The target is the HTH-type transcriptional regulator/antitoxin HigA from Algoriphagus.

Target sequence: MDRDLPEVDPVEMIKIRMEDFGFNTTTLAKENGDKGTVSKVLNYKQSLSLAMIRKFSHLLKIPAERLIKEYPLKKAI

Starting nanobody, numbered sequentially along the chain: QVQLVESGGGLVQVGGSLRLSCVVSGSSFQHNMFGWYRQAPGKRREMVADILYLFYNVYAGSVKGRFTISRDNAKKTSYLQMNNVKPEDTGVYYCRLLETQDYWGQGTQVTVSS

A model of the two together, with the target as the first chain:
């Protein structure tokens, strides 16, 4: 049966698990690259790279299959 | 919709043991991330234990060696075995299923008395 609410997408999953483990954008960026890139990903302005999927899956304890799901991005400014 | 119902809370003496249960009901049983969280009065909700997709368990440092999380997929049930409880373990315990949505139970009170 169809649901009205959208599924938790990869970015939402990352945000949820960041809260669970006490990460913020700065502390997450230390593990995964520059803060600007992490911020763009978290704001739907840039897609997750395979490297980021691997790092976030390990760091935030997220099954990789949840991070490879397709999701829409915002238009570039 | 998906519902999570916690049970097994109550009063327990310091050093005692308690087992919490969480039964999942609803249309979906994809529970890649199933866990227990707790909230003490005046504090933020914190992770206690989490079961990951690959049978990898994560525990808060304050409960390692004392608490054990487990699950029974046939019964759609998660368990939190609390041993050697301390006063700081007092709080409301919530089970959580992070599946297609982020589902939470209503909570069960655990009170550790000295």

Every structure and binding outcome here is predicted from a modeled interface, and none is measured.

In round 1, predicted binding deteriorates after R96N, in the nanobody's CDR3. The mutation replaces a long, positive side chain with a short, neutral amide. Neither version can be placed reliably on the target, so contacts cannot explain the loss. The starting design remains the parent sequence, on which the next variant is built.

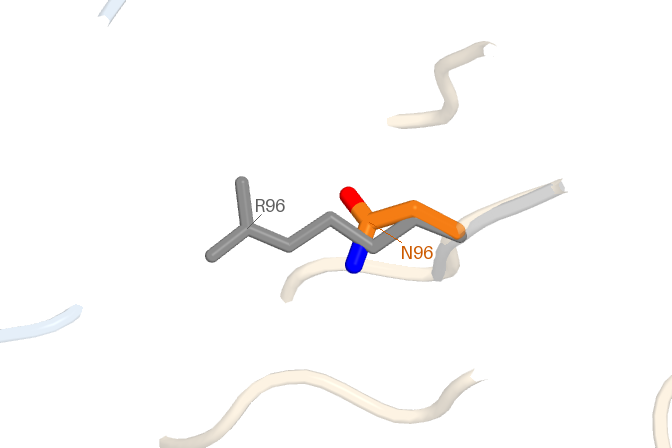
R96N is shown with the old binder laid onto the new pose, the old side chain gray and the new one orange; target residues, blue in other close-ups, are too distant to be drawn. These views use one predicted model apiece and draw its polar contacts as dashes; only those that persist from model to model count as bonds in the text.

Round 2 evaluates N32R/D102S, and the prediction is unfavorable. CDR1 gains a positive charge and CDR3 loses a negative one, but the binder still has no dependable placement from which to read a cause. Both mutations are dropped.

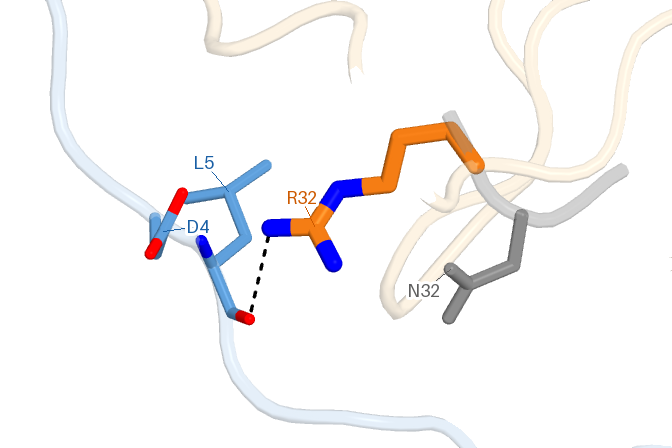
N32R is shown near target D4 and L5, with the old binder laid onto the new pose.

In round 3, the expected effect of L52V/D102V is much stronger binding. A defined complex now appears, with V52 in CDR2 resting against target P63 and V102 in CDR3 grazing target V8 and I16. A smaller side chain at 52 may let the loop sit closer, and valine may suit nonpolar neighbors better than aspartate does, but the two contributions cannot be separated. The double mutant becomes the parent sequence.

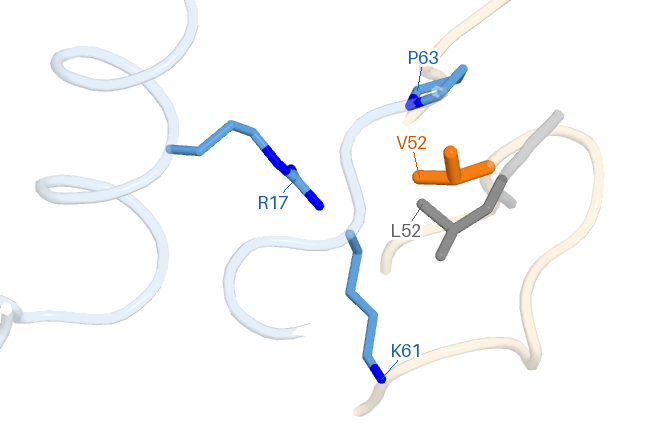
L52V is shown with target R17, K61 and P63.

The variant in round 4 is F55I/L98S, and the computed verdict is strongly destabilizing for binding. In the parent sequence, F55 lies across target K61, I62 and P63, while L98 nestles against target M13 and I16 and hydrogen-bonds through its backbone to target R66. The variant has no reliable binding position, plausibly because two nonpolar contact areas are weakened at once. It is discarded.

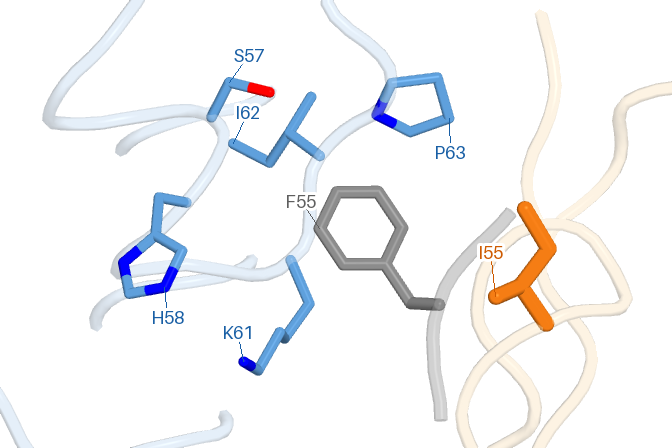
F55I is shown with target S57, H58, K61, I62 and P63, the variant laid onto the earlier design's pose.

In round 5, the modeled grip of the L98Y variant loosens greatly. Changing this one residue is enough to leave the complex undefined. The site beside target M13 and I16 appears to suit leucine's aliphatic shape, whereas tyrosine brings a larger, rigid ring with a polar tip. L98 stays.

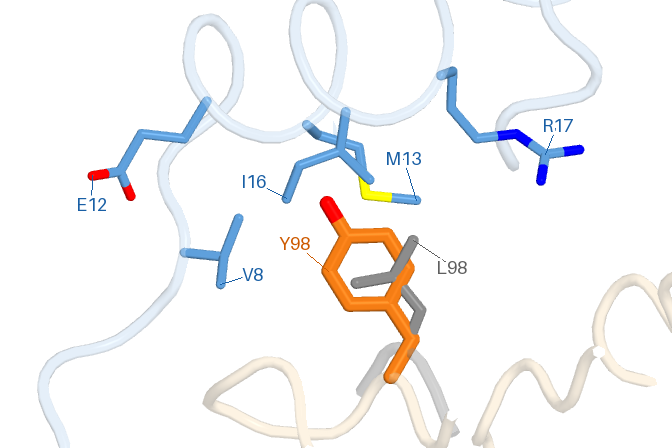
L98Y is shown with target V8, E12, M13, I16 and R17.

Predicted binding under L98V/E99M, in round 6, is impaired. V98 touches target V8 and I16 but no longer M13. Both mutated positions lose their backbone hydrogen bonds to target R66, and M99 pairs instead with the backbone of target V8. The binder shifts, bringing T100 against target L5 and V102 against target I16, while M33 leaves target P63 and F55 leaves target K61 and I62. Valine may be too short to hold leucine's place, although E99M could also drive the shift. Neither is kept.

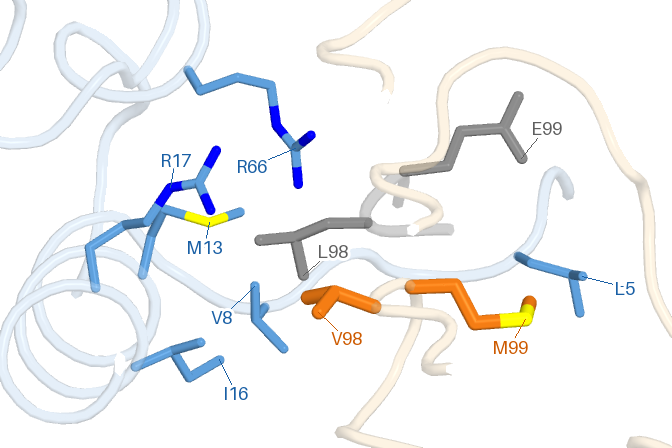
L98V/E99M is shown with target L5, V8, M13, I16, R17 and R66.

In round 7, computed binding remains comparable after T100W/Q101A. Like threonine, W100 touches target E7 and pairs backbone to backbone with target V8, a bond that needs no particular side chain. A101 gives up glutamine's hydrogen bond to the backbone of target L5 but stays against that residue, joined by binder Y103. Meanwhile, F55 loses contact with target K61 and I62. Gains and losses seem to balance, and the parent sequence is unchanged.

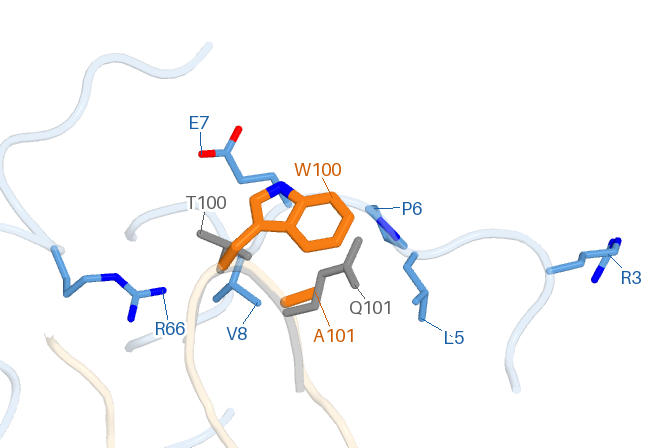
T100W/Q101A is shown with target R3, L5, P6, E7, V8 and R66.

Round 8 tests M33N/T100R, and the predicted effect is unfavorable. M33, in CDR1, lies against target M13, R17 and P63. Asparagine trades this packing for a hydrogen bond to the backbone of target K61, and F55 also parts from target I62. Since R100 keeps threonine's contacts, the lost methionine packing is the more visible explanation, though the added charge may matter too. The pair is set aside.

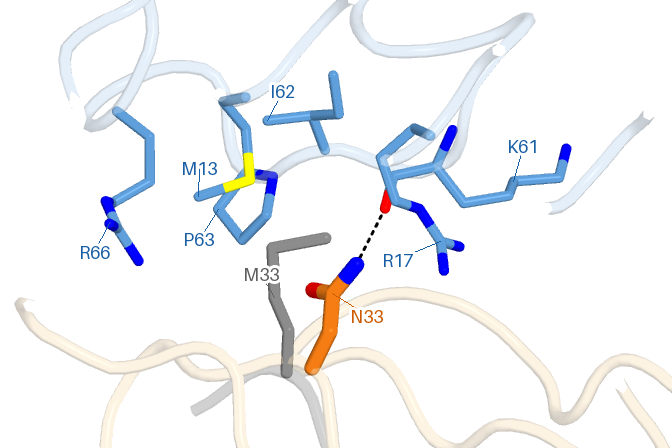
M33N is shown with target M13, R17, K61, I62, P63 and R66.

D50N/T100I, in round 9, is expected to make binding weaker. D50 in CDR2 forms a salt bridge with target R17, which the similarly sized but neutral asparagine reduces to a hydrogen bond. I100 retains the contacts with target E7 and V8. This suggests that the charge at 50 is useful, without excluding a cost from isoleucine. The parent sequence stands.

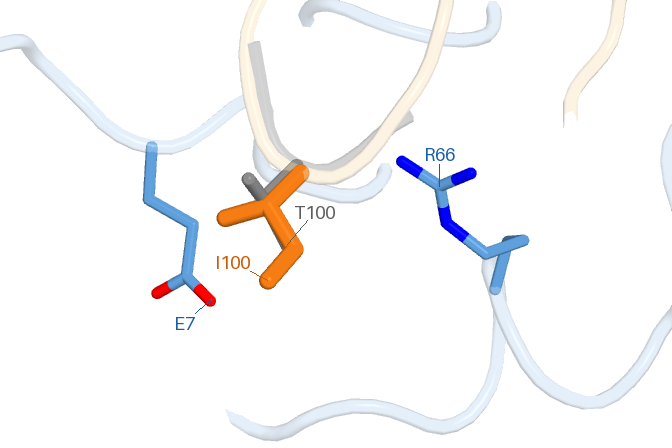
T100I is shown with target E7 and R66.

For R96F/L98M, the variant in round 10, the modeled verdict is strongly destabilizing for binding. In the parent sequence, R96 forms a salt bridge with target D20 despite lying near the positive target R17. Phenylalanine cannot supply that pairing, and methionine alters the shape presented to target M13 and I16. Either could explain why the variant finds no settled position, and both are rejected.

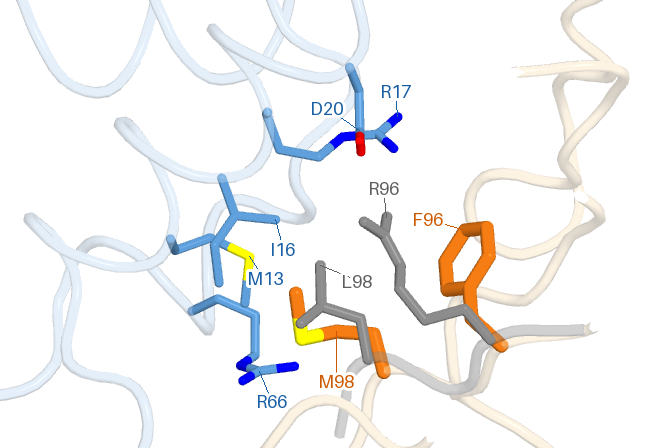
R96F/L98M is shown with target M13, I16, R17, D20 and R66, the variant laid onto the earlier design's pose.

In round 11, the predicted grip of the F34I variant tightens. Neither side chain at this CDR1 position makes lasting contact with the target, so the contacts do not explain the gain. An indirect effect on the binder's internal packing, or on how the neighboring M33 is presented, is possible. F34I joins the parent sequence.

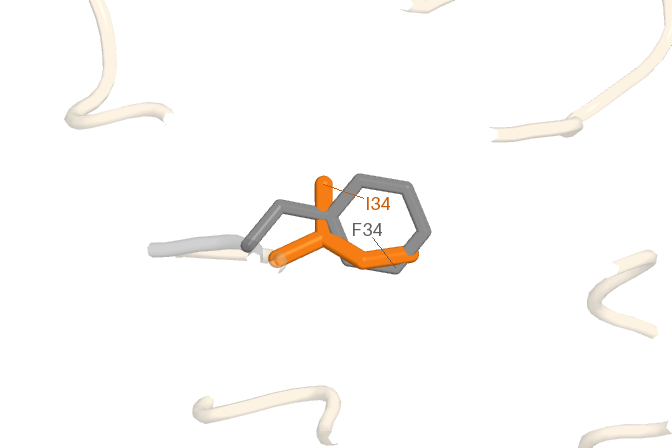
F34I is shown with no target residue near enough to be drawn.

Modeled binding under E99D, in round 12, is preserved. Both residues hydrogen-bond to target R66 through their backbone, which may be why shortening the acidic side chain matters little. T100 gains contact with target E7 relative to the current parent sequence, without a clear benefit. E99 is retained.

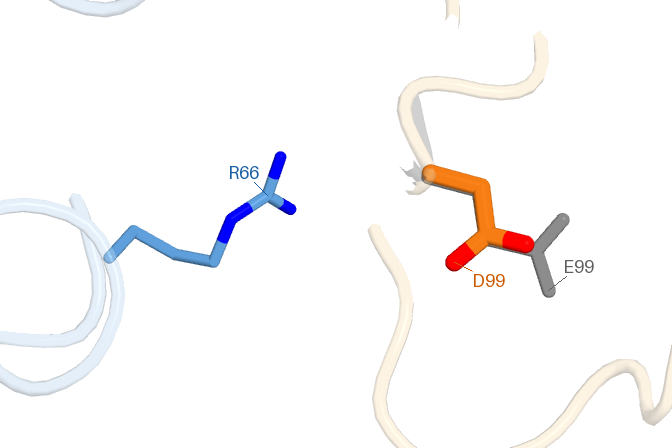
E99D is shown with target R66.

In round 13, predicted binding deteriorates sharply after Y53R/R96A. Y53 in CDR2 only brushes target P63, whereas R96 supplies the salt bridge to target D20, which alanine cannot make. The variant cannot be placed with confidence. Losing the bridge is a plausible cause, although a new positive charge at 53 may contribute. Neither mutation is carried forward.

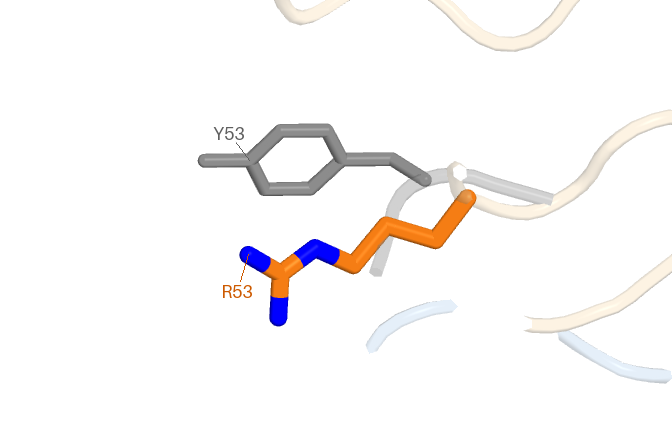
Y53R is shown with the variant laid onto the earlier design's pose and no target residue near enough to be drawn.

Round 14 evaluates V52P/Y56W, and the prediction is neutral. V52 touches target K61 and P63, and proline keeps only the K61 contact. Neither aromatic residue at 56 engages the target steadily. F55 loses target P63, while binder R44 gains a salt bridge with target E19, perhaps offsetting the lost packing. The parent sequence stays as it is.

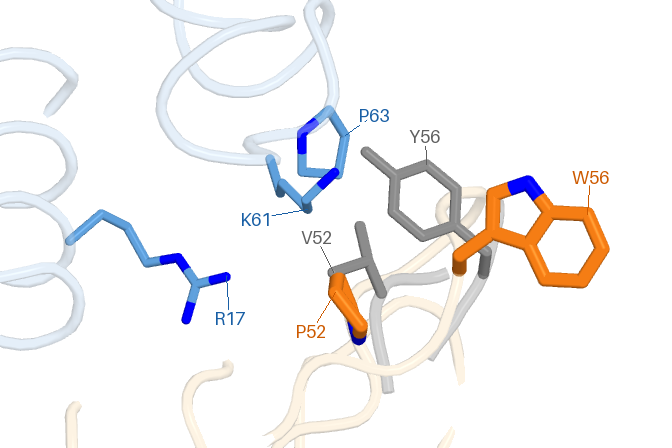
V52P/Y56W is shown with target R17, K61 and P63.

In round 15, the expected effect of D50T/R96Y is much weaker binding. The mutations remove the charges that pair D50 with target R17 and R96 with target D20, and no trustworthy complex remains. Hydroxyl groups appear to be poor substitutes for this complementary pair along the target helix. The variant is dropped.

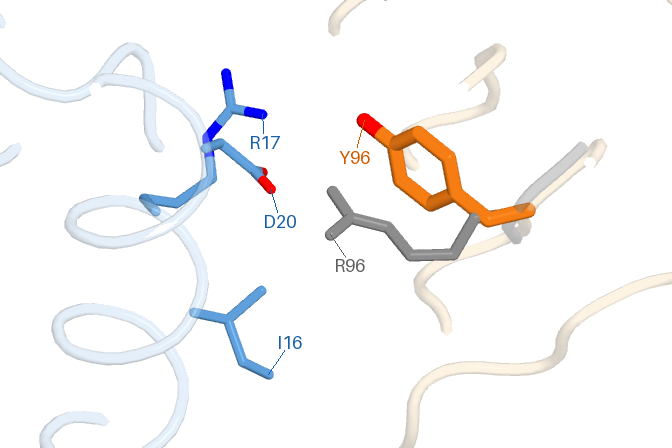
R96Y is shown with target I16, R17 and D20, the variant laid onto the earlier design's pose.

Round 16 brings D50W/F55R, computed to be strongly destabilizing for binding. The binder adopts a different orientation. W50 lies against target P6 in place of the salt bridge to target R17, and R55 contacts and charge-pairs with target D20, whereas F55 rests on target P63. The new salt bridge evidently does not make up for the lost arrangement, and the parent sequence is kept.

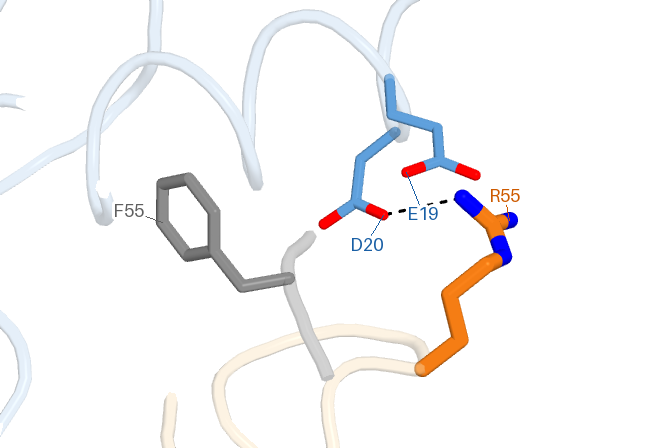
F55R is shown with target E19 and D20, the old binder laid onto the new pose.

In round 17, the modeled grip of the D50F/V58Y variant loosens. F50 leans on target R17 but cannot pair with its charge. In the same loop, Y58 keeps valine's contact with target F21 and loses that with target K61. M33 also parts from target R17, while T100 gains target E7. The result again fits a preference for an acid at 50, though the effect of Y58 is not isolated. Both mutations are left behind.

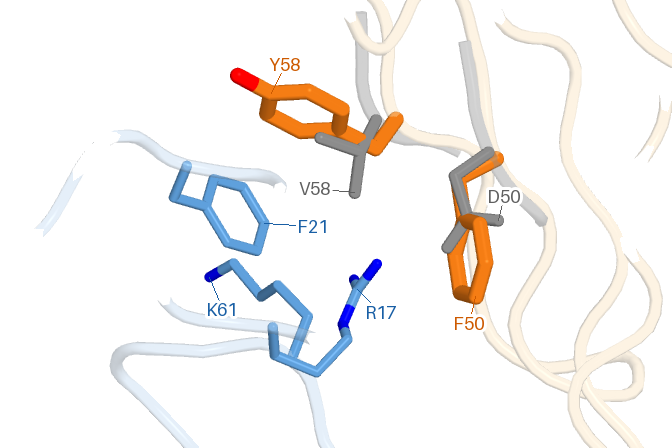
D50F/V58Y is shown with target R17, F21 and K61.

Predicted binding under V58W/Q101A, in round 18, is improved. W58 gives up valine's contact with target K61 but offers target F21 a broad aromatic surface. A101 again loses the hydrogen bond to target L5 while staying against it, and Y103 again joins in. Because Q101A is also part of the neutral pair in round 7, tryptophan is a tempting explanation, but neither mutation is tested alone. Both enter the parent sequence.

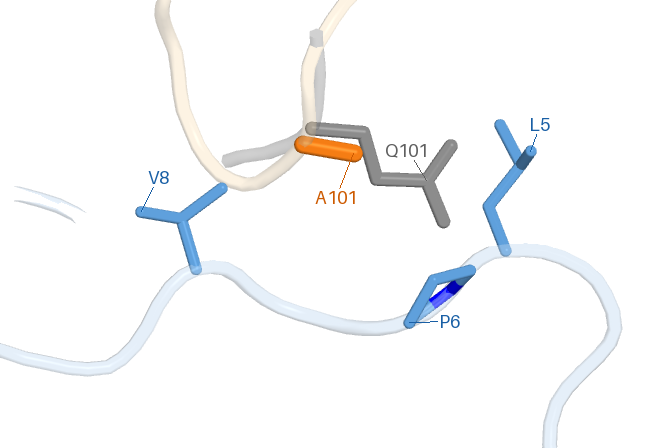
Q101A is shown with target L5, P6 and V8.

In round 19, computed binding deteriorates after N57F/W58F. The faint contact of N57 with target K61 disappears, and F58 meets target F21 with a smaller ring. Y53 gains packing against target P63 and E65 and a hydrogen bond to the latter, but M33 loses target M13 and P63, and F55 loses target K61. These losses may outweigh the new contacts, and the pair is not adopted.

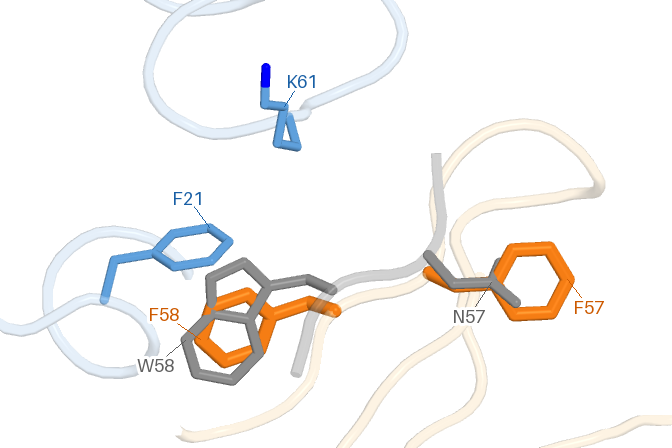
N57F/W58F is shown with target F21 and K61.

The best design is the one from round 18, carrying F34I/L52V/V58W/Q101A/D102V. It has a confidently modeled interface and is predicted to bind far better than the starting nanobody.

Final sequence: QVQLVESGGGLVQVGGSLRLSCVVSGSSFQHNMIGWYRQAPGKRREMVADIVYLFYNWYAGSVKGRFTISRDNAKKTSYLQMNNVKPEDTGVYYCRLLETAVYWGQGTQVTVSS

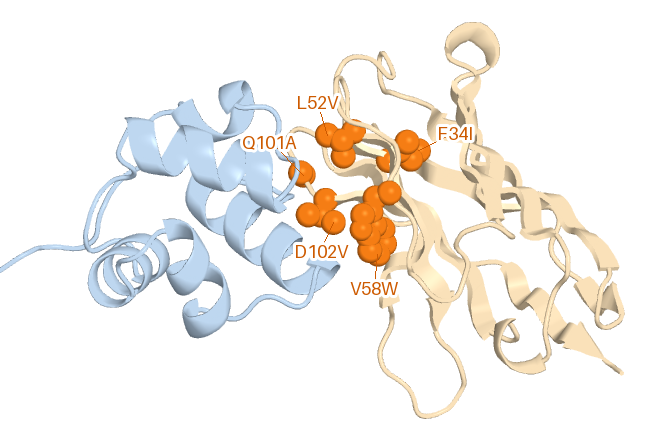
The whole final complex is shown with the target pale blue, the binder pale orange and the side chains that differ from the start as orange spheres.

Against this target, the predictions favor fitted nonpolar contacts around complementary charges. The binder's acidic D50 pairs with target R17 and K61, and its basic R96 pairs with target D20. Leucine at 98 fits target M13 and I16, flexible M33 spans target M13, R17 and P63, and aromatic F55 covers the target loop from K61 to P63. The framework residues Y37 and M47, never varied, add contacts around target D20 and F21.

Around this core, the predictions favor valines at 52 and 102 together, isoleucine at 34, and tryptophan at 58 against target F21 combined with alanine at 101, which shares target L5 with Y103. Binder positions 56, 99 and 100 hydrogen-bond through their backbones and appear more tolerant, each accepting a substitution in a neutral variant.

The changes to avoid, on these predictions, are tyrosine at 98 and combinations that otherwise replace L98, remove the charge at 50 or 96, or give up the nonpolar packing of M33 or F55. New contacts gained elsewhere do not compensate in the variants that make those changes.